# Mutations at the interface of a nanobody with a Gimesia monooxygenase

The nanobody covers a largely helical surface of the antibiotic biosynthesis monooxygenase from Gimesia, where charged and polar side chains lie beside a hydrophobic patch formed by helix and strand. Nothing here is measured: all structures and effects on binding are computed predictions.

Target sequence: MQETRKTPCYAVIFTSTQTDTQQGYTEMAARMQELAQQQPGFIRMESVRSPEGKGITISYWQDLPSIRGWKENPEHQEAQRLGKQKWYRDFTIEIAKIESVSHFPQD

Starting nanobody: EVKLVESGGGLVQPGGSLRLSCAASGSLSSLYYVGWYRQTPGKQRDLVADILSNGSTDYGDSVKGRFTISRDNTKNTVYLQMNSLKPEDTAVYYCYGEDYFDRGYWGQGTQVTVSS

Co-folded model of the target and the binder:
Amino acid sequence: MQETRKTPCYAVIFTSTQTDTQQGYTEMAARMQELAQQQPGFIRMESVRSPEGKGITISYWQDLPSIRGWKENPEHQEAQRLGKQKWYRDFTIEIAKIESVSHFPQD
Amino acid sequence: EVKLVESGGGLVQPGGSLRLSCAASGSLSSLYYVGWYRQTPGKQRDLVADILSNGSTDYGDSVKGRFTISRDNTKNTVYLQMNSLKPEDTAVYYCYGEDYFDRGYWGQGTQVTVSS
């Protein structure tokens, strides 16, 4: 049995393609993960990146006010500014409401 | 829901000044990020200047000291004051905003031409 957890109501899906300029990225990404875990309403985060630099990060949140609160964090805003300036060629952000959750294996 | 409309472009002599305006049809306070970008034919858009909701600003290297970005929430407008204009500043200037849910909004663009 997985621990009882709050059903996430929302997912923030960040899809990106990296540039060749990645100085400072790993350190900032680690800082952002640390800070996100401390945010009210944060549930969890998962991230993958292909060898070609295509990345997907999904964060899970209890509600929309929690997502807004994370966006108001000044360090997060600066990280997004740096991403636009140097780390990402392009990115897409999608906010989806989660209608159901199923796990395998059960228990 | 937010529409951005640029104005203030035009033809100006080298050394002259222009002020661009980016008017938001919704509430400007819903945008955490507003930036001015410019594009010349055949090239990617370049960041000119941006401003965060906390008032923090940043500038592209080629415009530092000459351009100033500011926002006026009571007029729902972000301004780009462009001084000491050079022929290299000739471009279409676009206003771009992001809201607190990372939805992006582009304006239509305004042409700036610096020529004698």

Numbering is sequential along each chain and follows no antibody scheme. Every mutation is in the binder, and each variant is built from and compared with the reference, the best design so far.

In the starting design, binder CDR1 rests Tyr32 against target Lys71 and Gln77, and Tyr33 against target Lys84. CDR2 residues Asp50, Leu52, Ser56 and Asp58 gather around target Arg81. In CDR3, Glu98 pairs with target Lys84 and Asp102 with target Lys71, while Phe101 meets target Leu64, Ile67, Arg68 and Ile95.

## p.Tyr33Gln + p.Ser56Tyr

This variant underperforms the starting design in silico by a wide margin. It replaces the ring lying on target Lys84 and the small serine that hydrogen-bonds to target Glu78 and Arg81. No reliable pose emerges, and either mutation could be responsible.

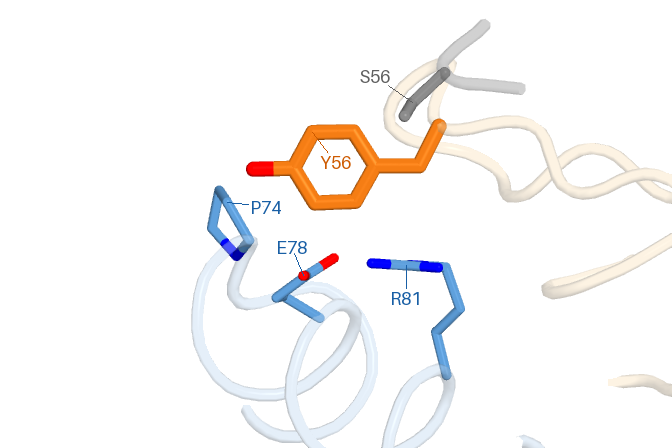
Binder p.Ser56Tyr is shown near target Pro74, Glu78 and Arg81, with the old side chain gray, the new one orange and target residues blue. Here and below, any dashes link polar atoms that lie close in one sampled model; the text goes by what most predictions agree on, which may be fewer bonds.

## p.Asp50Val + p.Ser53Arg

The pair strongly underperforms in silico. Valine cannot keep binder Asp50's salt bridge to target Arg81, and arginine adds bulk and positive charge where serine only grazes target Gln77. Poorer charge matching is plausible, although the variant's placement is uncertain.

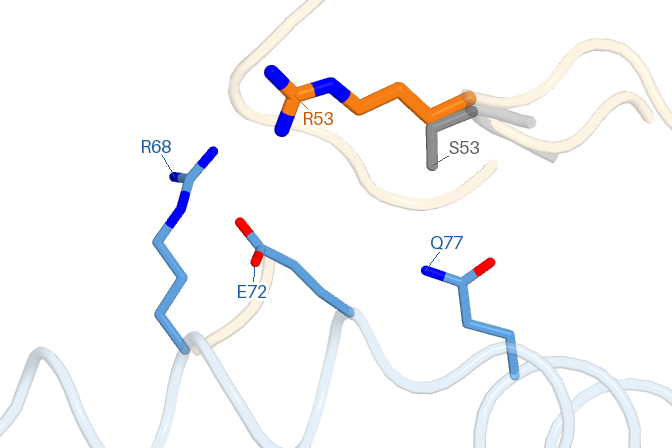
Binder p.Ser53Arg is overlaid on the reference pose near target Arg68, Glu72 and Gln77.

## p.Asp50Ile + p.Asn54Tyr

This combination underperforms in silico. Isoleucine removes the carboxylate facing target Arg81, while tyrosine replaces an asparagine that scarcely reaches target Gln77. The lost charge is the likelier cost, but the new contacts cannot be assigned reliably.

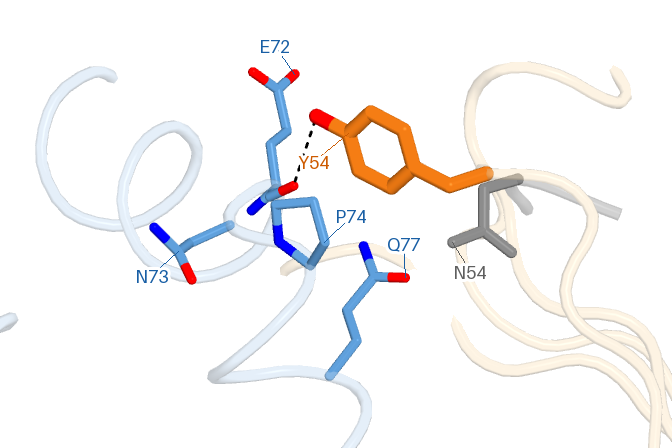
Binder p.Asn54Tyr appears with target Glu72, Asn73, Pro74 and Gln77.

## p.Tyr33Trp + p.Leu52Lys

In silico, the variant greatly underperforms the reference. It enlarges the ring at target Lys84 and substitutes a cation for the leucine against target Gln77 and Arg81. Crowding or repulsion could follow, though there is no dependable pose to distinguish them.

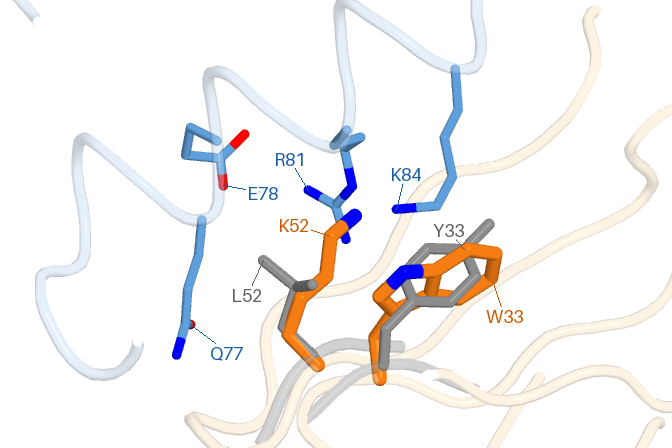
Binder p.Tyr33Trp + p.Leu52Lys is overlaid on the reference pose beside target Gln77, Glu78, Arg81 and Lys84.

## p.Tyr33Met + p.Asp99Tyr

These mutations underperform heavily in silico. Flexible methionine replaces the flat ring on target Lys84, and tyrosine replaces an aspartate in marginal contact with target Lys71. The pose is unresolved, and lost packing and lost negative charge are both possible causes.

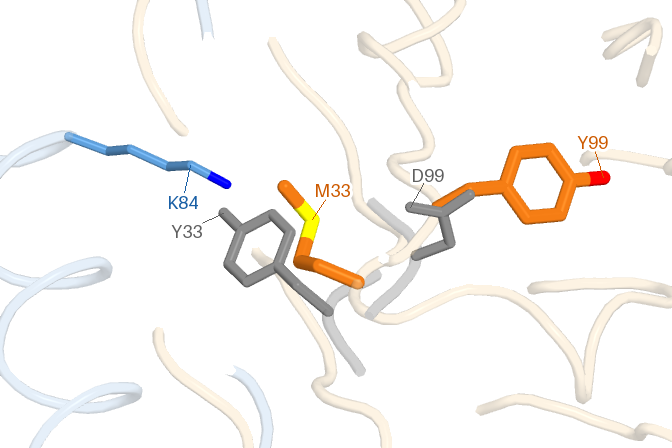
Binder p.Tyr33Met + p.Asp99Tyr is drawn with target Lys84.

## p.Asp58Leu + p.Tyr100Glu

This variant outperforms the starting design in silico and becomes the reference. Binder Leu58 still lies against target Arg81 but lacks aspartate's hydrogen bond to target Gln85. Binder Tyr100 spans target Arg68, Lys71 and Glu72, whereas glutamate keeps only the Arg68 contact. Leucine may suit an arginine's aliphatic stem, and glutamate the basic surroundings, but neither mutation is isolated.

Elsewhere, binder Glu98 gains a salt bridge to target Lys71. Binder Tyr32 trades hydrogen bonds with target Gln80 and Lys84 for packing and hydrogen bonding with target Glu72, and binder Ser56 loses its bond to target Glu78.

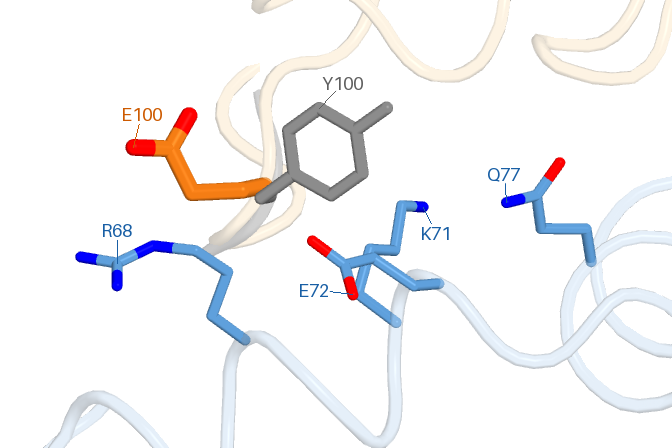
Binder p.Tyr100Glu is shown with target Arg68, Lys71, Glu72 and Gln77.

## p.Tyr32Asn + p.Tyr33Leu

The pair falls far short of the new reference in silico. It removes the CDR1 rings covering target Lys71, Glu72, Gln77 and Lys84, along with the hydroxyl bonded to Glu72. Smaller side chains probably cover this surface poorly, though no trustworthy pose confirms it.

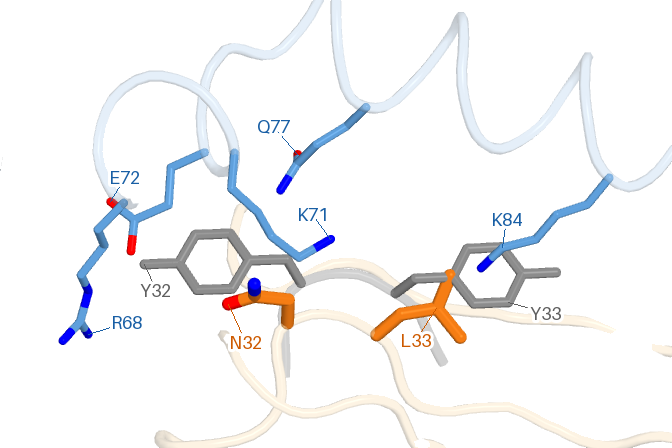
Binder p.Tyr32Asn + p.Tyr33Leu appears with target Arg68, Lys71, Glu72, Gln77 and Lys84.

## p.Leu52Val + p.Thr57Asn

Here the variant underperforms sharply in silico. Binder Val52 retains leucine's contact with target Arg81 but not with target Gln77, which also loses its packing against binder Tyr32. Binder position 57 only brushes target Arg81 before and after, so the shortened side chain at 52 is the likelier cause.

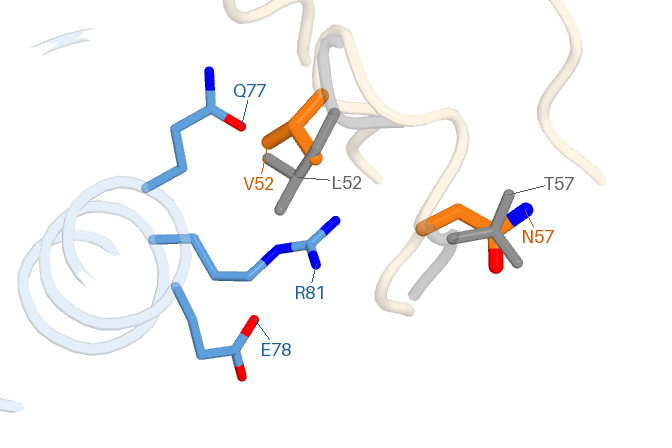
Binder p.Leu52Val + p.Thr57Asn is drawn beside target Gln77, Glu78 and Arg81.

## p.Tyr32Phe + p.Glu100Phe

The double phenylalanine variant greatly underperforms in silico. Lacking the hydroxyl, binder Phe32 stays on target Lys71 and Gln77 but loses Glu72. Binder Phe100 extends from target Arg68 onto Lys71 and Glu72, while binder Phe101 leaves target Ile67 and binder Asp102 loses a hydrogen bond to target Gln80. The added packing apparently fails to offset these losses and the missing charge.

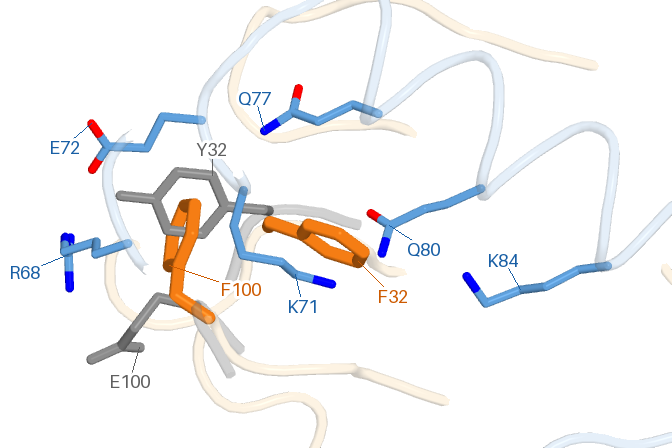
Binder p.Tyr32Phe + p.Glu100Phe is shown with target Arg68, Lys71, Glu72, Gln77, Gln80 and Lys84.

## p.Ser56Trp + p.Glu100Asp

This combination underperforms by a large margin in silico. Tryptophan replaces the serine hydrogen-bonded to target Arg81, and aspartate shortens the acid lying on target Arg68. With the pose uncertain, crowding and reduced reach remain conjectures.

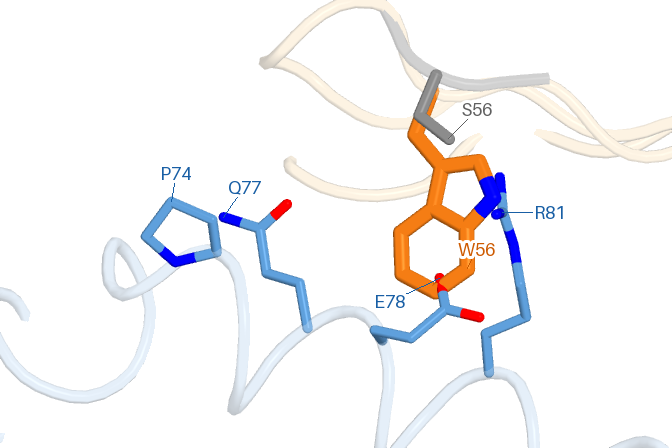
Binder p.Ser56Trp is overlaid on the reference pose near target Pro74, Gln77, Glu78 and Arg81.

## p.Asp50Gln + p.Asn54Ile

In silico, these mutations strongly underperform. Glutamine cannot reproduce the salt bridge to target Arg81, while isoleucine replaces an asparagine skimming target Pro74 and Gln77. No reliable pose results, but polarity alone may be insufficient at binder position 50.

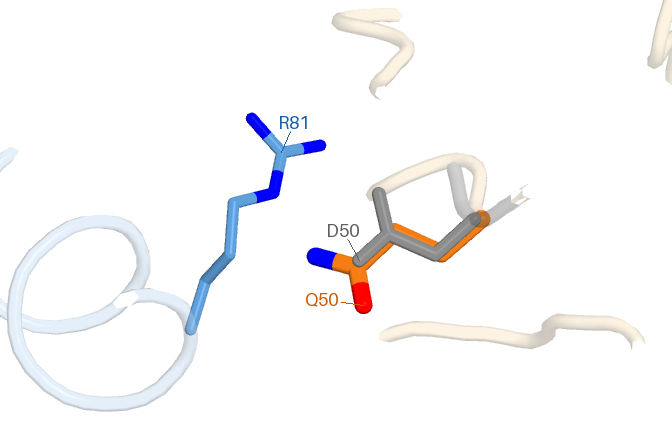
Binder p.Asp50Gln is overlaid on the reference pose beside target Arg81.

## p.Ile51Val + p.Asn54Ser

The variant roughly matches the reference in silico and is not carried forward. Binder position 51 remains marginal to target Arg81, and Ser54 gives up asparagine's faint contact with target Pro74 and Gln77. Both positions seem to tolerate modest trimming.

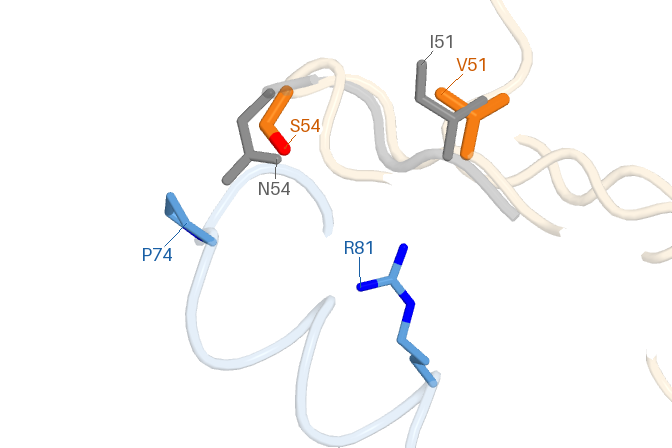
Binder p.Ile51Val + p.Asn54Ser appears with target Pro74 and Arg81.

## p.Asp50Gly + p.Tyr96His

This pair underperforms severely in silico. Glycine deletes the side chain paired with target Arg81, whereas histidine replaces a tyrosine that hardly meets target Lys84. The placement is unresolved, but the outcome again fits a need for binder Asp50.

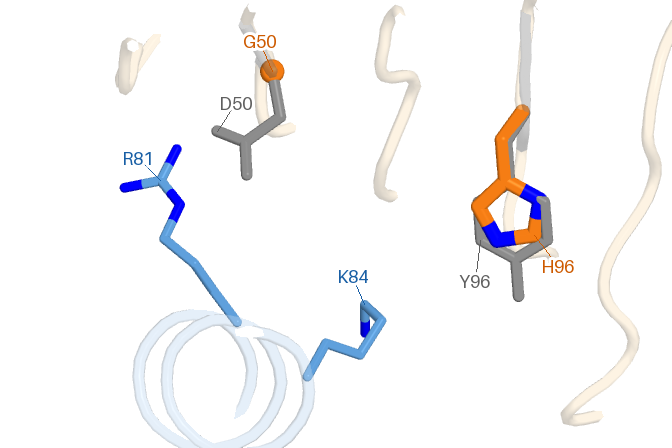
Binder p.Asp50Gly + p.Tyr96His is overlaid on the reference pose with target Arg81 and Lys84.

## p.Val34Ile + p.Ser53Asn

Performance in silico is about level with the reference, which stays in place. Neither residue at binder position 34 has a persistent target contact. Binder Asn53 only grazes target Gln77, where the reference's serine forms a hydrogen bond, suggesting that this bond is dispensable.

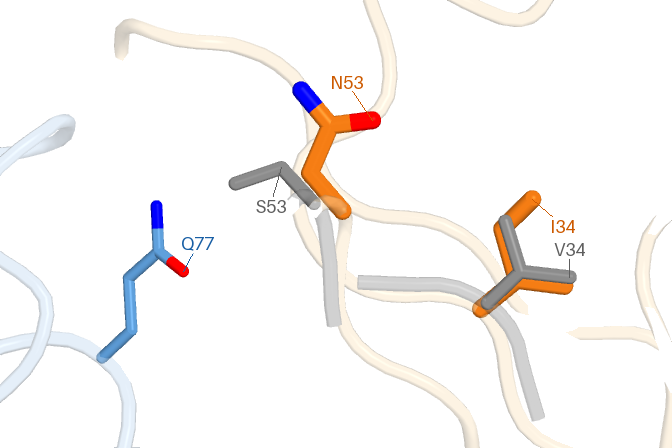
Binder p.Val34Ile + p.Ser53Asn is drawn with target Gln77.

## p.Tyr32Ser + p.Leu58Phe

The variant underperforms in silico. Binder Ser32 loses target Glu72 and scarcely reaches Lys71 and Gln77, and binder Phe101 loses target Ile67. Binder Phe58 lies against target Gln85 as well as Arg81, which apparently does not make up for the missing tyrosine.

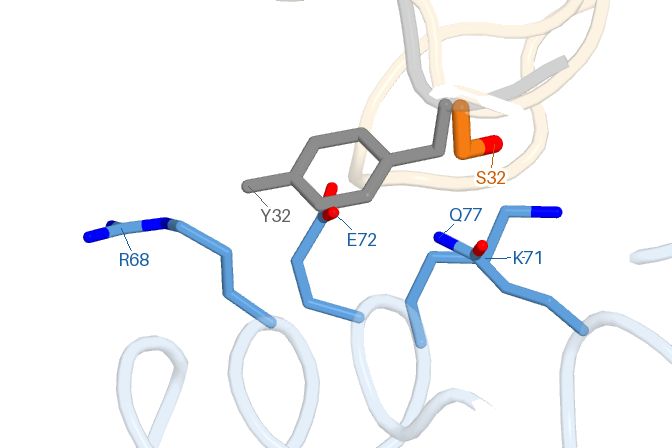
Binder p.Tyr32Ser is shown near target Arg68, Lys71, Glu72 and Gln77.

## p.Ile51Val + p.Tyr96Phe

These mutations perform much like the reference in silico and are not retained. Binder positions 51 and 96 keep their glancing contacts with target Arg81 and Lys84, respectively, consistent with conservative changes at the periphery.

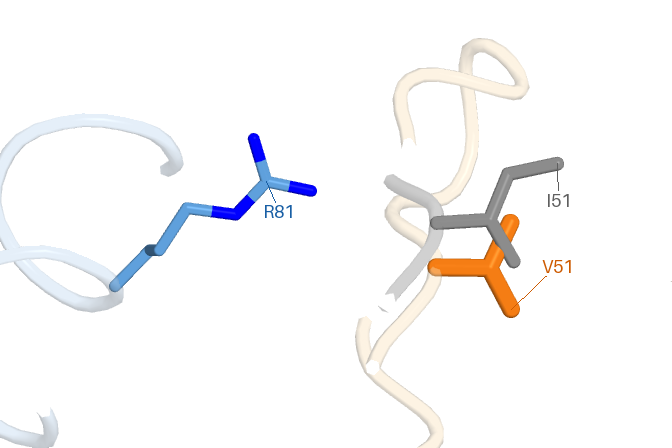
Binder p.Ile51Val appears beside target Arg81.

## p.Leu52Glu + p.Ser56Trp

The combination greatly underperforms in silico. It replaces both the leucine against target Gln77 and Arg81 and the serine bonded to that arginine, and yields no dependable pose. Glutamate could in principle pair with arginine, but lost nonpolar packing or tryptophan's bulk may dominate.

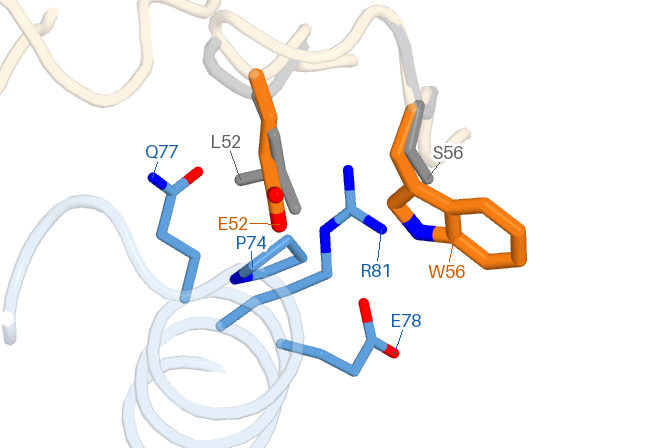
Binder p.Leu52Glu + p.Ser56Trp is overlaid on the reference pose near target Pro74, Gln77, Glu78 and Arg81.

## p.Ser53Gln + p.Asp102Gly

This variant outperforms the reference in silico and replaces it. Binder Gln53 preserves the hydrogen bond to target Gln77. Binder Gly102 only brushes target Lys71 and Ile93, giving up aspartate's packing there, its salt bridge to Lys71 and its hydrogen bond to target Gln80. Binder Leu52 gains contact with target Glu78, while binder Tyr32 leaves target Gln77. These contacts do not readily explain the improvement, and neither mutation can be credited alone.

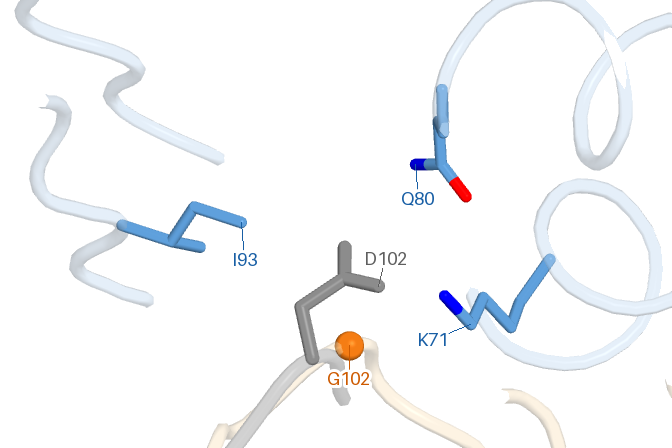
Binder p.Asp102Gly is drawn with target Lys71, Gln80 and Ile93.

## p.Ser53Gln + p.Asp58Leu + p.Tyr100Glu + p.Asp102Gly

The best design overall carries these four mutations and far outperforms the starting nanobody in silico. Its interface is predicted with moderate confidence.

Final nanobody: EVKLVESGGGLVQPGGSLRLSCAASGSLSSLYYVGWYRQTPGKQRDLVADILQNGSTLYGDSVKGRFTISRDNTKNTVYLQMNSLKPEDTAVYYCYGEDEFGRGYWGQGTQVTVSS

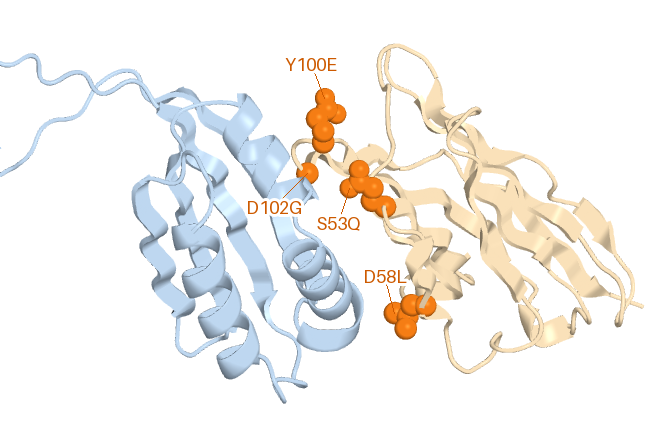
The final complex shows the target in pale blue, the binder in pale orange and side chains differing from the start as orange spheres.

## What the predictions favor

Around target Arg81, the predictions favor an acid at binder position 50, leucine at 52 and a small hydrogen-bonding residue at 56, with leucine accommodated at 58. In CDR1 they favor tyrosines, with Tyr32 on target Lys71 and Glu72 and Tyr33 on target Lys84.

In the favored CDR3, Glu100 lies against target Arg68, Glu98 bridges target Lys71 and Lys84, Phe101 covers the target's Leu64, Ile67 and Ile95 patch, and Arg103 also meets target Ile95. The last three binder residues are never mutated, so their importance rests on modelled contacts. Binder position 102 needs no salt bridge, at least alongside Gln53, and positions 34, 51, 54 and 96 accept conservative changes.

The predictions argue against neutralizing binder Asp50, replacing either CDR1 tyrosine, shortening or charging Leu52, and placing a large aromatic at 56. Because every variant pairs two mutations, these preferences are inferred from recurring patterns.